Q: Which surface of phosphinothricin acetyltransferase, a bacterial enzyme that inactivates the herbicide phosphinothricin, does this antibody cover at the outset? HC and LC are its heavy and light chains, and numbering simply runs along each chain.
Target: MSILIRAAKLEDIPVILEINNYEILQTTVNYDIVPKTLEEQENWIHQKENAGFPILVAEINGRVEGFAFYGTFRPKYGYRFTVEHSVYIGPDSRGKGLGRKLMEQLIGIAKEAGYHSMVGGIDSSNLGSLEFHRKLGFREVGRFKEIGHKFDKWLDLIFVQLLLEESN
Starting antibody: VH: EVQLVESGGGLVQPGGSLRLSCAASGFTYNNFYIHWVRQAPGKGLEWVASILMKSGSTSYADSVKGRFTISADTSKNTAYLQMNSLRAEDTAVYYCARTPYRNPWNPVIIFYWGQGTLVTVSS VL: DIQMTQSPSSLSASVGDRVTITCRASQSILDNLAWYQQKPGKAPKLLIYSAFRLKSGVPSRFSGSRSGTDFTLTISSLQPEDFATYYCQQNYSTPYTFGQGTKVEIK

A model of the two together, with the target as the first chain:
Amino acid sequence: MSILIRAAKLEDIPVILEINNYEILQTTVNYDIVPKTLEEQENWIHQKENAGFPILVAEINGRVEGFAFYGTFRPKYGYRFTVEHSVYIGPDSRGKGLGRKLMEQLIGIAKEAGYHSMVGGIDSSNLGSLEFHRKLGFREVGRFKEIGHKFDKWLDLIFVQLLLEESN
Amino acid sequence: EVQLVESGGGLVQPGGSLRLSCAASGFTYNNFYIHWVRQAPGKGLEWVASILMKSGSTSYADSVKGRFTISADTSKNTAYLQMNSLRAEDTAVYYCARTPYRNPWNPVIIFYWGQGTLVTVSS
Amino acid sequence: DIQMTQSPSSLSASVGDRVTITCRASQSILDNLAWYQQKPGKAPKLLIYSAFRLKSGVPSRFSGSRSGTDFTLTISSLQPEDFATYYCQQNYSTPYTFGQGTKVEIK
Repeated sequence: MSILIRAAKLEDIPVILEINNYEILQTTVNYDIVPKTLEEQENWIHQKENAGFPILVAEINGRVEGFAFYGTFRPKYGYRFTVEHSVYIGPDSRGKGLGRKLMEQLIGIAKEAGYHSMVGGIDSSNLGSLEFHRKLGFREVGRFKEIGHKFDKWLDLIFVQLLLEESN
Repeated sequence: EVQLVESGGGLVQPGGSLRLSCAASGFTYNNFYIHWVRQAPGKGLEWVASILMKSGSTSYADSVKGRFTISADTSKNTAYLQMNSLRAEDTAVYYCARTPYRNPWNPVIIFYWGQGTLVTVSS
Repeated sequence: DIQMTQSPSSLSASVGDRVTITCRASQSILDNLAWYQQKPGKAPKLLIYSAFRLKSGVPSRFSGSRSGTDFTLTISSLQPEDFATYYCQQNYSTPYTFGQGTKVEIK
């Protein structure tokens, strides 16, 4: 099994779209409810590139099976050293170490770019993601009760945080 | 380890041309800026040009606009500086430099520098 | 263009001295200023970014501060390896301009 982490390319957009829309339609990993079009996903990658934010993909044996990225936490100057991340693994590829490899690289990029803090929102029922983030050094910093609504249910969102420290 | 290697420097007559290359290696992410910064003998640092490797977006100092062109080959992680209509005042060590990733509030923070390549413009 | 006025152009100091170098921007650049150290025959090395953030591996005797458009690099106790030329650079907008440099020499 050969795992490669690299920057996303335009040819990755159809598979990124498939992974993203699976989560939008089938899970509470993503609180969106309307699936994206190919054009919307293409615009998303251009927007991230224009803003200079990374999008990473994970390949297994040459096939893209996951992606991760970060962006602005909040658009106010005082938050300029904080980013919010997301990581997505295709349903058939979970448990193979892709998420850890993606996040280790993404964390490294954020540190190199001079960020101080990385946050993420995780649905409270996603115990696997919570434990995954804990093992990476994130800690739970808050719980928002009934802040989301999907599949006719109110959803609790847990925020996790990693303080980024420079090497040495 | 991040490495930047410049090449293409040398001696050229006024009005001549040279092309400098900057090859980047050791990066885990390939969407980054390459900058050219020059230093005339005994003088300070002067920013010359920048390119965002993936989009091809460029910017130039006024002192070189219309004469210098920066370009990129993203498949090779290499940037080029085409220098035309060279003048004696273009004599300098030319450094290639990299911004690892653009912070939205700090768009150019030069963390990594190459070793420099000398360009001499003389009759 | 944003002019960066750096002072002094040179200074002489002894090991252990507190050294202060200033840089003034001709307009507001927020915290968009970096400090570099350059030794003869070498490329510049980043010390401080975002006016106050210490680059990884740089000794804590180096610090940066800002008051409006005035920026300061401080070396709290000068060491033998700190004799070099120091440059500020604004990275707010093109053309990205450097200060003229400050040569720190042994007394």

A: It covers a patch built from several separate stretches of the target: the strand residues A7 and L56, the loop G52–P54, helix residues including Y77, R80, I109 and E112, and the loop around G114 and Y115. The patch is mixed in character. A7, P54, L56 and I109 are greasy, E49 and E112 are acidic, and R80 is basic.

HC does most of the work. Y29 in CDR-H1 lies against A7, P54, L56 and I109, K54 in CDR-H2 pairs with E49, and the long CDR-H3 spreads over the middle, with R98 forming a salt bridge to E112. LC holds one edge, where L30 rests on Y77, D31 pairs with R80, and R53 reaches F81 and G114. Nothing here comes from the bench: the structures and all effects on binding are model predictions.

Q: Take HC I110L first, a replacement in CDR-H3. How does that design fare against the parent?

A: It ranks better, so L110 is carried forward. Neither I110 nor L110 has a lasting contact with the target, so the change must act indirectly. The modelled pose shifts: HC Y101 now also reaches target I109 and E112, and HC R102 lies against G52. In exchange, HC K54 loses its salt bridge with E49, and HC Y29 loses a hydrogen bond to the backbone of F53. Perhaps leucine's different shape lets the loop pack differently, but the contacts don't prove it.

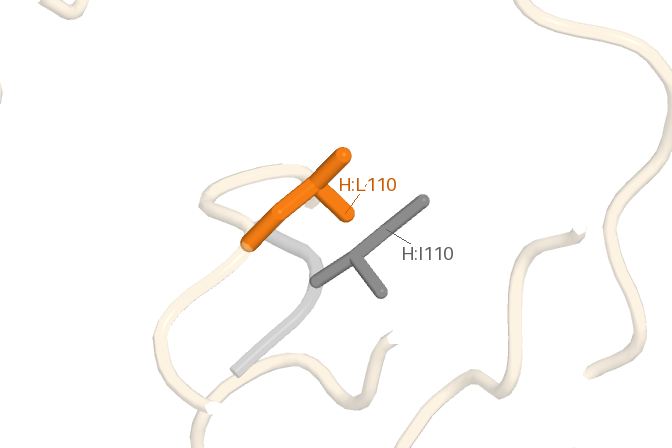
HC I110L, with the old side chain in gray and the new one in orange; target residues would be blue, but none is close enough to be drawn. Only one of the repeated predictions is pictured each time, with dashes for its possible hydrogen bonds; a bond that most other predictions lack is treated as absent in the text.

Q: With L110 in the parent, what about HC Y29L in CDR-H1?

A: This replacement is predicted to be highly damaging, and the parent stays. In the parent, Y29 lies against target P54 and I109. With leucine, the model no longer settles on a dependable pose, so no new contacts can be read. Leucine is greasy too, so the likely loss is tyrosine's broad aromatic ring and its polar hydroxyl.

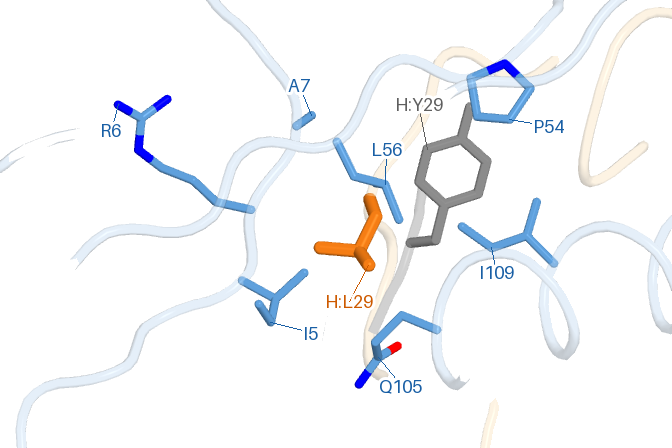
HC Y29L beside target residues A7, P54, L56, Q105 and I109.

Q: And HC N103V, in CDR-H3?

A: Predicted affinity falls sharply, and N103 is kept. The asparagine side chain hydrogen-bonds to the backbone of target A113 and to Y115, and also rests on Y115. Valine is similar in size, but its side chain can't hydrogen-bond, which probably explains much of the loss. Its own placement is too uncertain to describe.

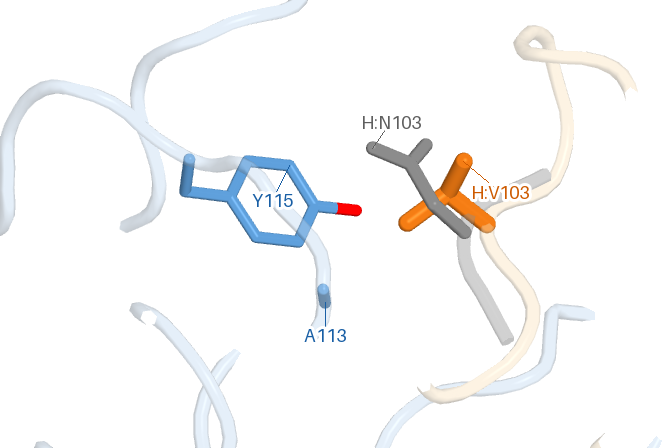
HC N103V beside target residues A113 and Y115.

Q: On the light chain, what does LC D31S do in CDR-L1?

A: It is computed to be strongly unfavorable, so D31 remains. This aspartate forms a salt bridge with target R80. Serine is polar but uncharged and can't replace that pairing, a plausible reason for the drop. The model gives no reliable picture of what serine does instead.

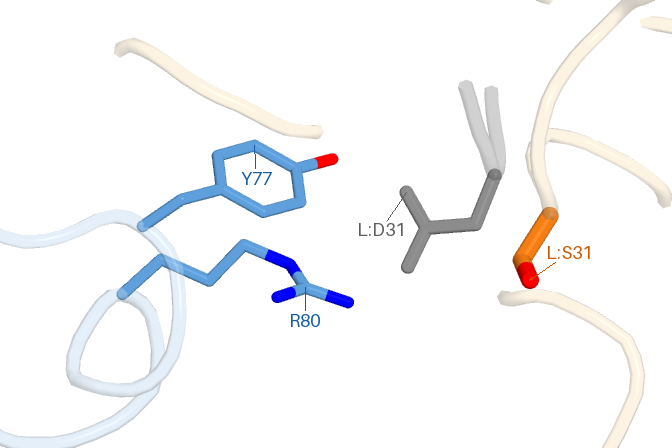
LC D31S beside target residues Y77 and R80.

Q: Back in CDR-H3, how does HC Y101L compare?

A: It ranks far worse than the parent and is dropped. Y101 sits centrally, against target I109, E112 and A113, and its backbone hydrogen-bonds to the backbone of E112. Leucine keeps some greasy character but has no aromatic ring, so it probably covers less of this surface. The design's pose is too unsure for its contacts to be compared.

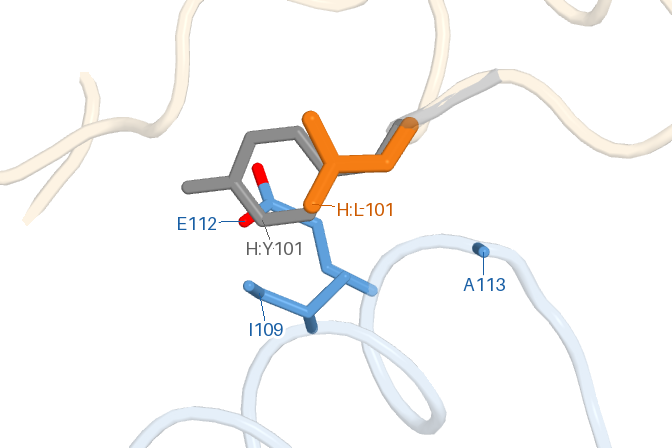
HC Y101L beside target residues I109, E112 and A113.

Q: What about LC L30K, in CDR-L1?

A: This one is predicted to be tolerated, with binding about level with the parent. It isn't carried forward, so L30 stays. Leucine lies against target Y77, and lysine does the same. Lysine's long carbon chain can plausibly cover the ring much as leucine does, while its charge seems to bring neither a clear gain nor a clear cost.

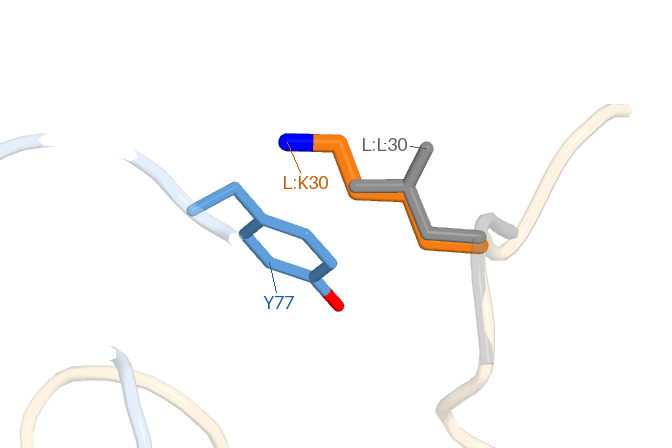
LC L30K beside target residue Y77.

Q: Now a pair in CDR-H3, HC R102P/W105Y?

A: The pair is predicted to diminish binding, though less severely than the most damaging designs so far, and the parent is unchanged. R102 hydrogen-bonds to the backbone of target N50 and lies against G52, while W105 covers Y77 and R80. Proline can't make arginine's side-chain hydrogen bond, and tyrosine is smaller than tryptophan. Either change could contribute, but the pair can't show which matters more, and neither new residue is placed reliably.

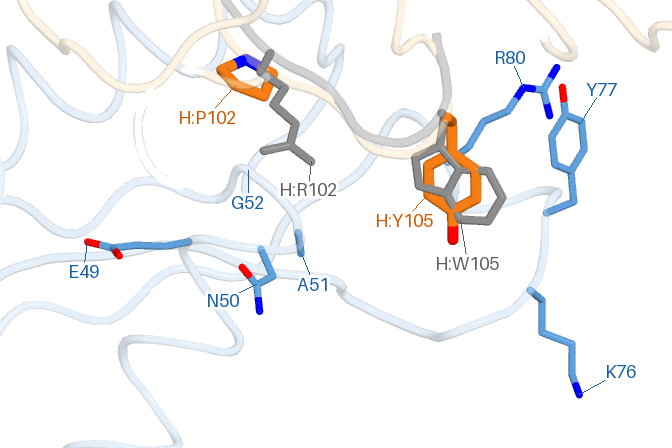
HC R102P and W105Y beside target residues N50, G52, Y77 and R80.

Q: How about HC Y112E, near the end of CDR-H3?

A: Predicted affinity falls steeply, and Y112 stays. The tyrosine rests on target E112 and hydrogen-bonds to it. Glutamate would put a second negative charge beside that acid, so repulsion is the likely problem. The model finds no trustworthy arrangement for it.

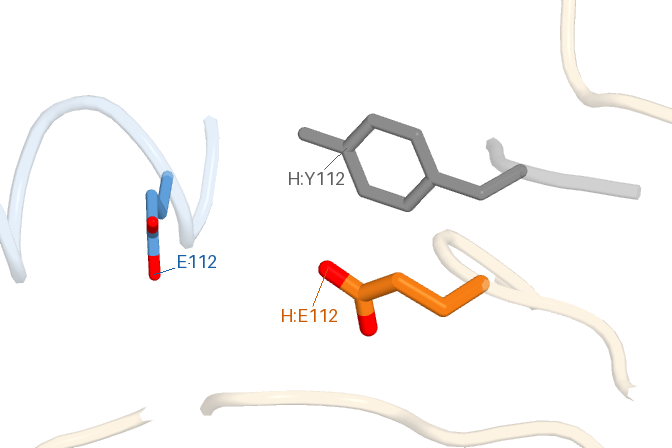
HC Y112E beside target residue E112.

Q: And HC N31L, in CDR-H1?

A: It is computed to be strongly unfavorable, and N31 is kept. In the parent, N31 only grazes target G52, so the lost contact looks too small to account for the size of the drop. Leucine swaps a polar side chain for a greasy one, which may suit this spot poorly, but the contacts leave the result largely unexplained.

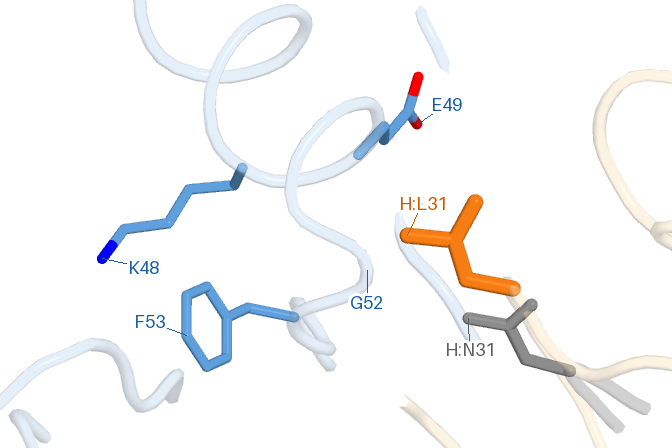
HC N31L beside target residues E49, G52 and F53.

Q: Next, a replacement on each chain: HC Y101S in CDR-H3 with LC S56D in CDR-L2?

A: Together they rank far worse, so neither is kept. Y101 lies against target I109, E112 and A113, and serine is far too small to cover them. LC S56 makes only slight contact with target E166, where aspartate would set one acid near another. Both changes look unhelpful on chemical grounds, but the design can't divide the blame.

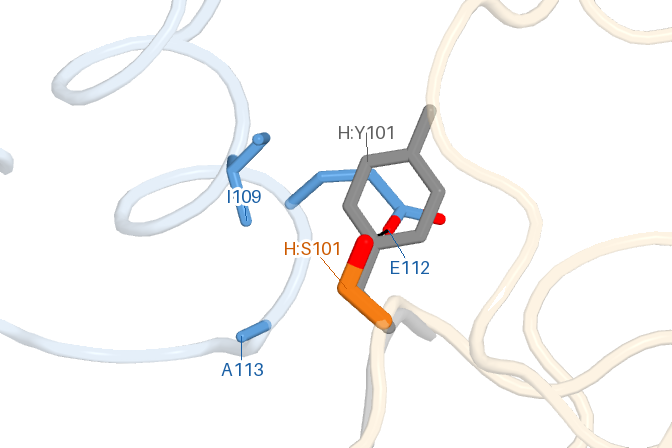
HC Y101S beside target residues I109, E112 and A113.

Q: Another cross-chain pair, HC T99Y in CDR-H3 with LC R53H in CDR-L2?

A: This pair is predicted to be severely damaging, and the parent holds. HC T99 just touches target E112. LC R53 does more, resting on F81 and hydrogen-bonding to the backbone of G114. Histidine is shorter than arginine and may not span both, while tyrosine adds bulk at position 99. Which change hurts more remains open, because the modelled pose is unreliable.

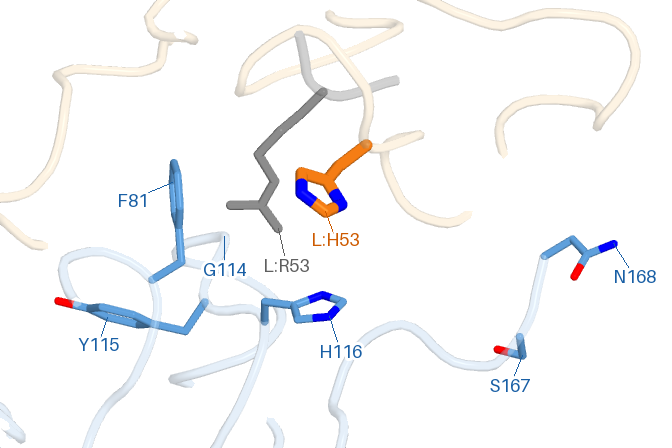
LC R53H beside target residues F81, G114 and Y115.

Q: Returning to CDR-L1, what does LC L30V do?

A: It is predicted to be tolerated, with no meaningful change in rank, and L30 stays in the parent. Valine still lies against target Y77. It is smaller than leucine but also greasy, and with lysine accepted here too, this contact seems undemanding.

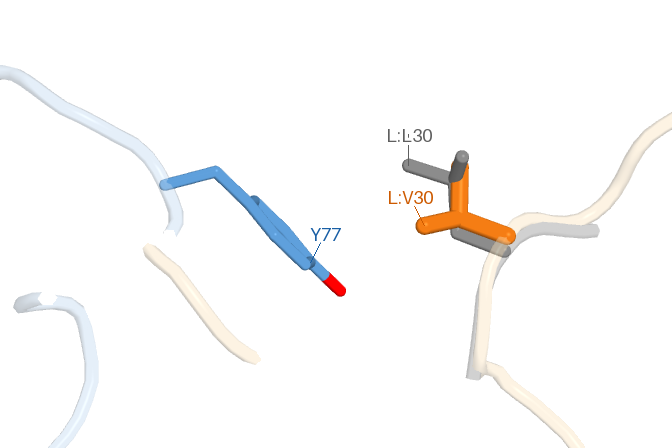
LC L30V beside target residue Y77.

Q: And the HC pair F32Y/S55D, in CDR-H1 and CDR-H2?

A: The pair ranks far worse and is discarded. Neither F32 nor S55 has a lasting contact with the target in the parent, so the contacts don't explain the drop. The pair adds a hydroxyl at one position and a negative charge at the other, and nothing here separates their effects.

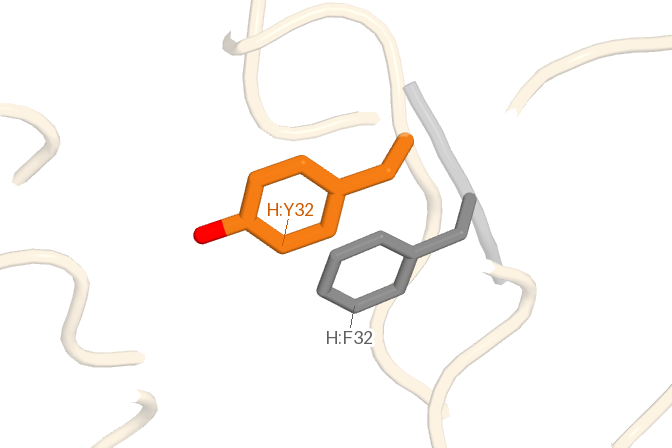
HC F32Y, with no target residue close enough to be drawn.

Q: What happens with HC V108G, in CDR-H3?

A: It is predicted to boost binding by a large margin, so G108 joins L110 in the parent. Neither valine nor glycine touches the target steadily. The visible changes lie elsewhere in the loop: HC N106 gains a hydrogen bond to the backbone of target A113, while HC N103 gives up its hydrogen bond to Y115. Glycine is smaller and more flexible, which may let the loop settle better.

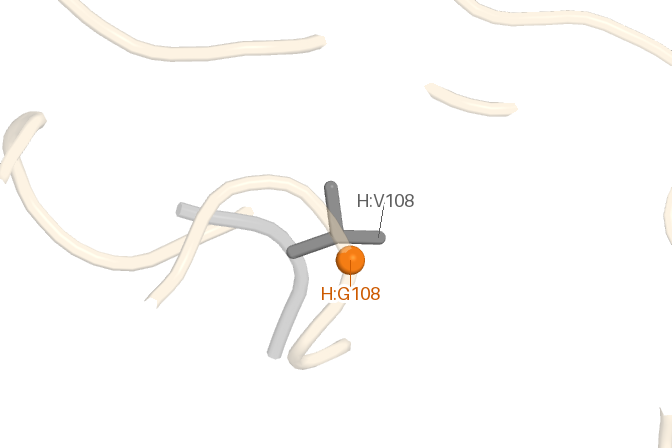
HC V108G, with no target residue close enough to be drawn.

Q: On that parent, how does HC Y112N with LC D31N do?

A: Predicted affinity falls heavily, and both original residues stay. HC Y112 rests on target E112 and hydrogen-bonds to it, while LC D31 pairs with R80. Asparagine lacks tyrosine's ring at the first site and aspartate's charge at the second. Either loss could matter, but the two aren't tested apart in this design.

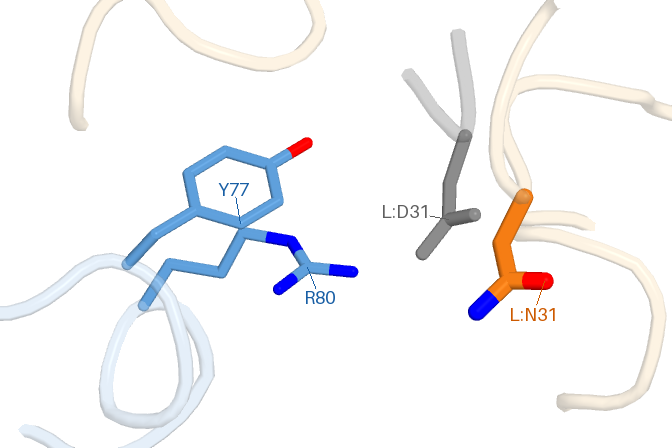
LC D31N beside target residues Y77 and R80.

Q: And the CDR-H3 pair HC N103S/F111A?

A: It is computed to be strongly favorable, and both replacements enter the parent. S103 still rests on target Y115, though the hydrogen bond from N103 to the backbone of A113 is gone. F111 has no steady target contact in the parent, nor does A111. Meanwhile HC Y29 leaves P54, settles on A7 and L56, and hydrogen-bonds to Q105, while HC Y101 gives up its packing on E112. Less bulk at 111 may ease this rearrangement, but the gain belongs to the pair.

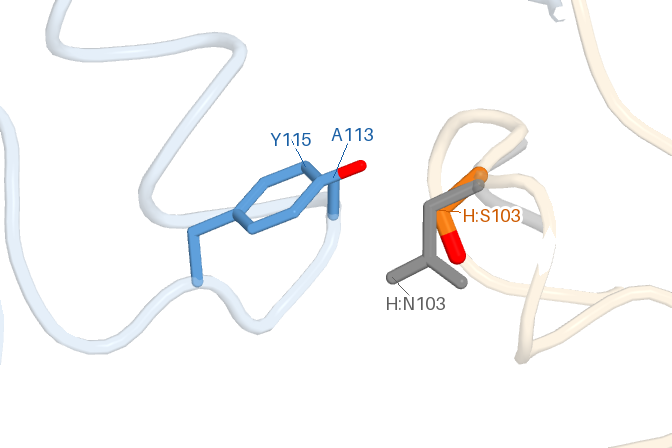
HC N103S beside target residues A113 and Y115.

Q: Which design stands best overall, and what does it carry?

A: The best is this latest parent, with HC N103S, V108G, I110L and F111A. It ranks far better than the starting antibody, and its predicted interface is modelled with confidence.
Best design: VH: EVQLVESGGGLVQPGGSLRLSCAASGFTYNNFYIHWVRQAPGKGLEWVASILMKSGSTSYADSVKGRFTISADTSKNTAYLQMNSLRAEDTAVYYCARTPYRSPWNPGILAYWGQGTLVTVSS VL: DIQMTQSPSSLSASVGDRVTITCRASQSILDNLAWYQQKPGKAPKLLIYSAFRLKSGVPSRFSGSRSGTDFTLTISSLQPEDFATYYCQQNYSTPYTFGQGTKVEIK

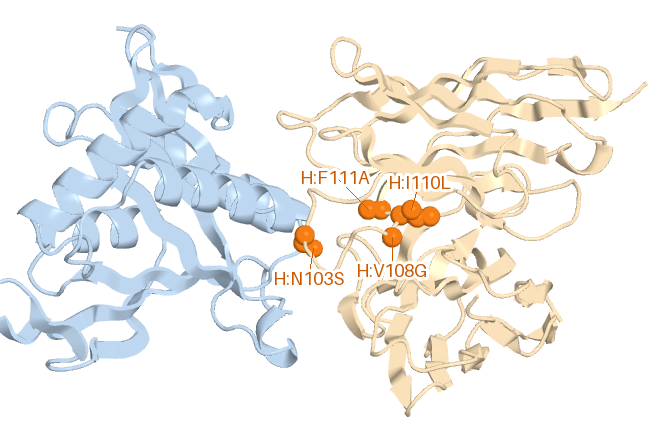
The whole final complex, with the target in pale blue, the binder in pale orange and the side chains that differ from the start as orange spheres.

Q: So what does this surface want from a binder?

A: The predictions favor aromatic side chains at the center. HC Y29 serves the greasy patch around A7, L56 and I109, and leucine is a poor substitute. HC Y101 covers I109 and A113; leucine fails there, as does serine, though serine is tried only alongside another change. HC Y112 suits E112, where an added acid is predicted to be damaging.

Charge and polarity matter around that center. HC R98 pairs with E112 throughout but is never varied. LC D31 should keep its negative charge opposite R80: serine fails alone, and asparagine fails within a pair. HC 103 favors a small polar residue, since valine fails while serine appears in a favorable pair. HC N31 is best left polar; in the final model it hydrogen-bonds to the backbone of G52.

HC R102, HC W105 and LC R53 also look worth keeping, though the evidence comes from paired replacements. LC 30 is forgiving, accepting leucine, valine or lysine against Y77.

Residues that don't touch the target still count. Glycine at HC 108 and leucine at HC 110 are favored, as is alanine at HC 111, at least together with S103. The things to avoid are acids facing E112, the loss of the negative charge opposite R80, and the trimming of the central tyrosines.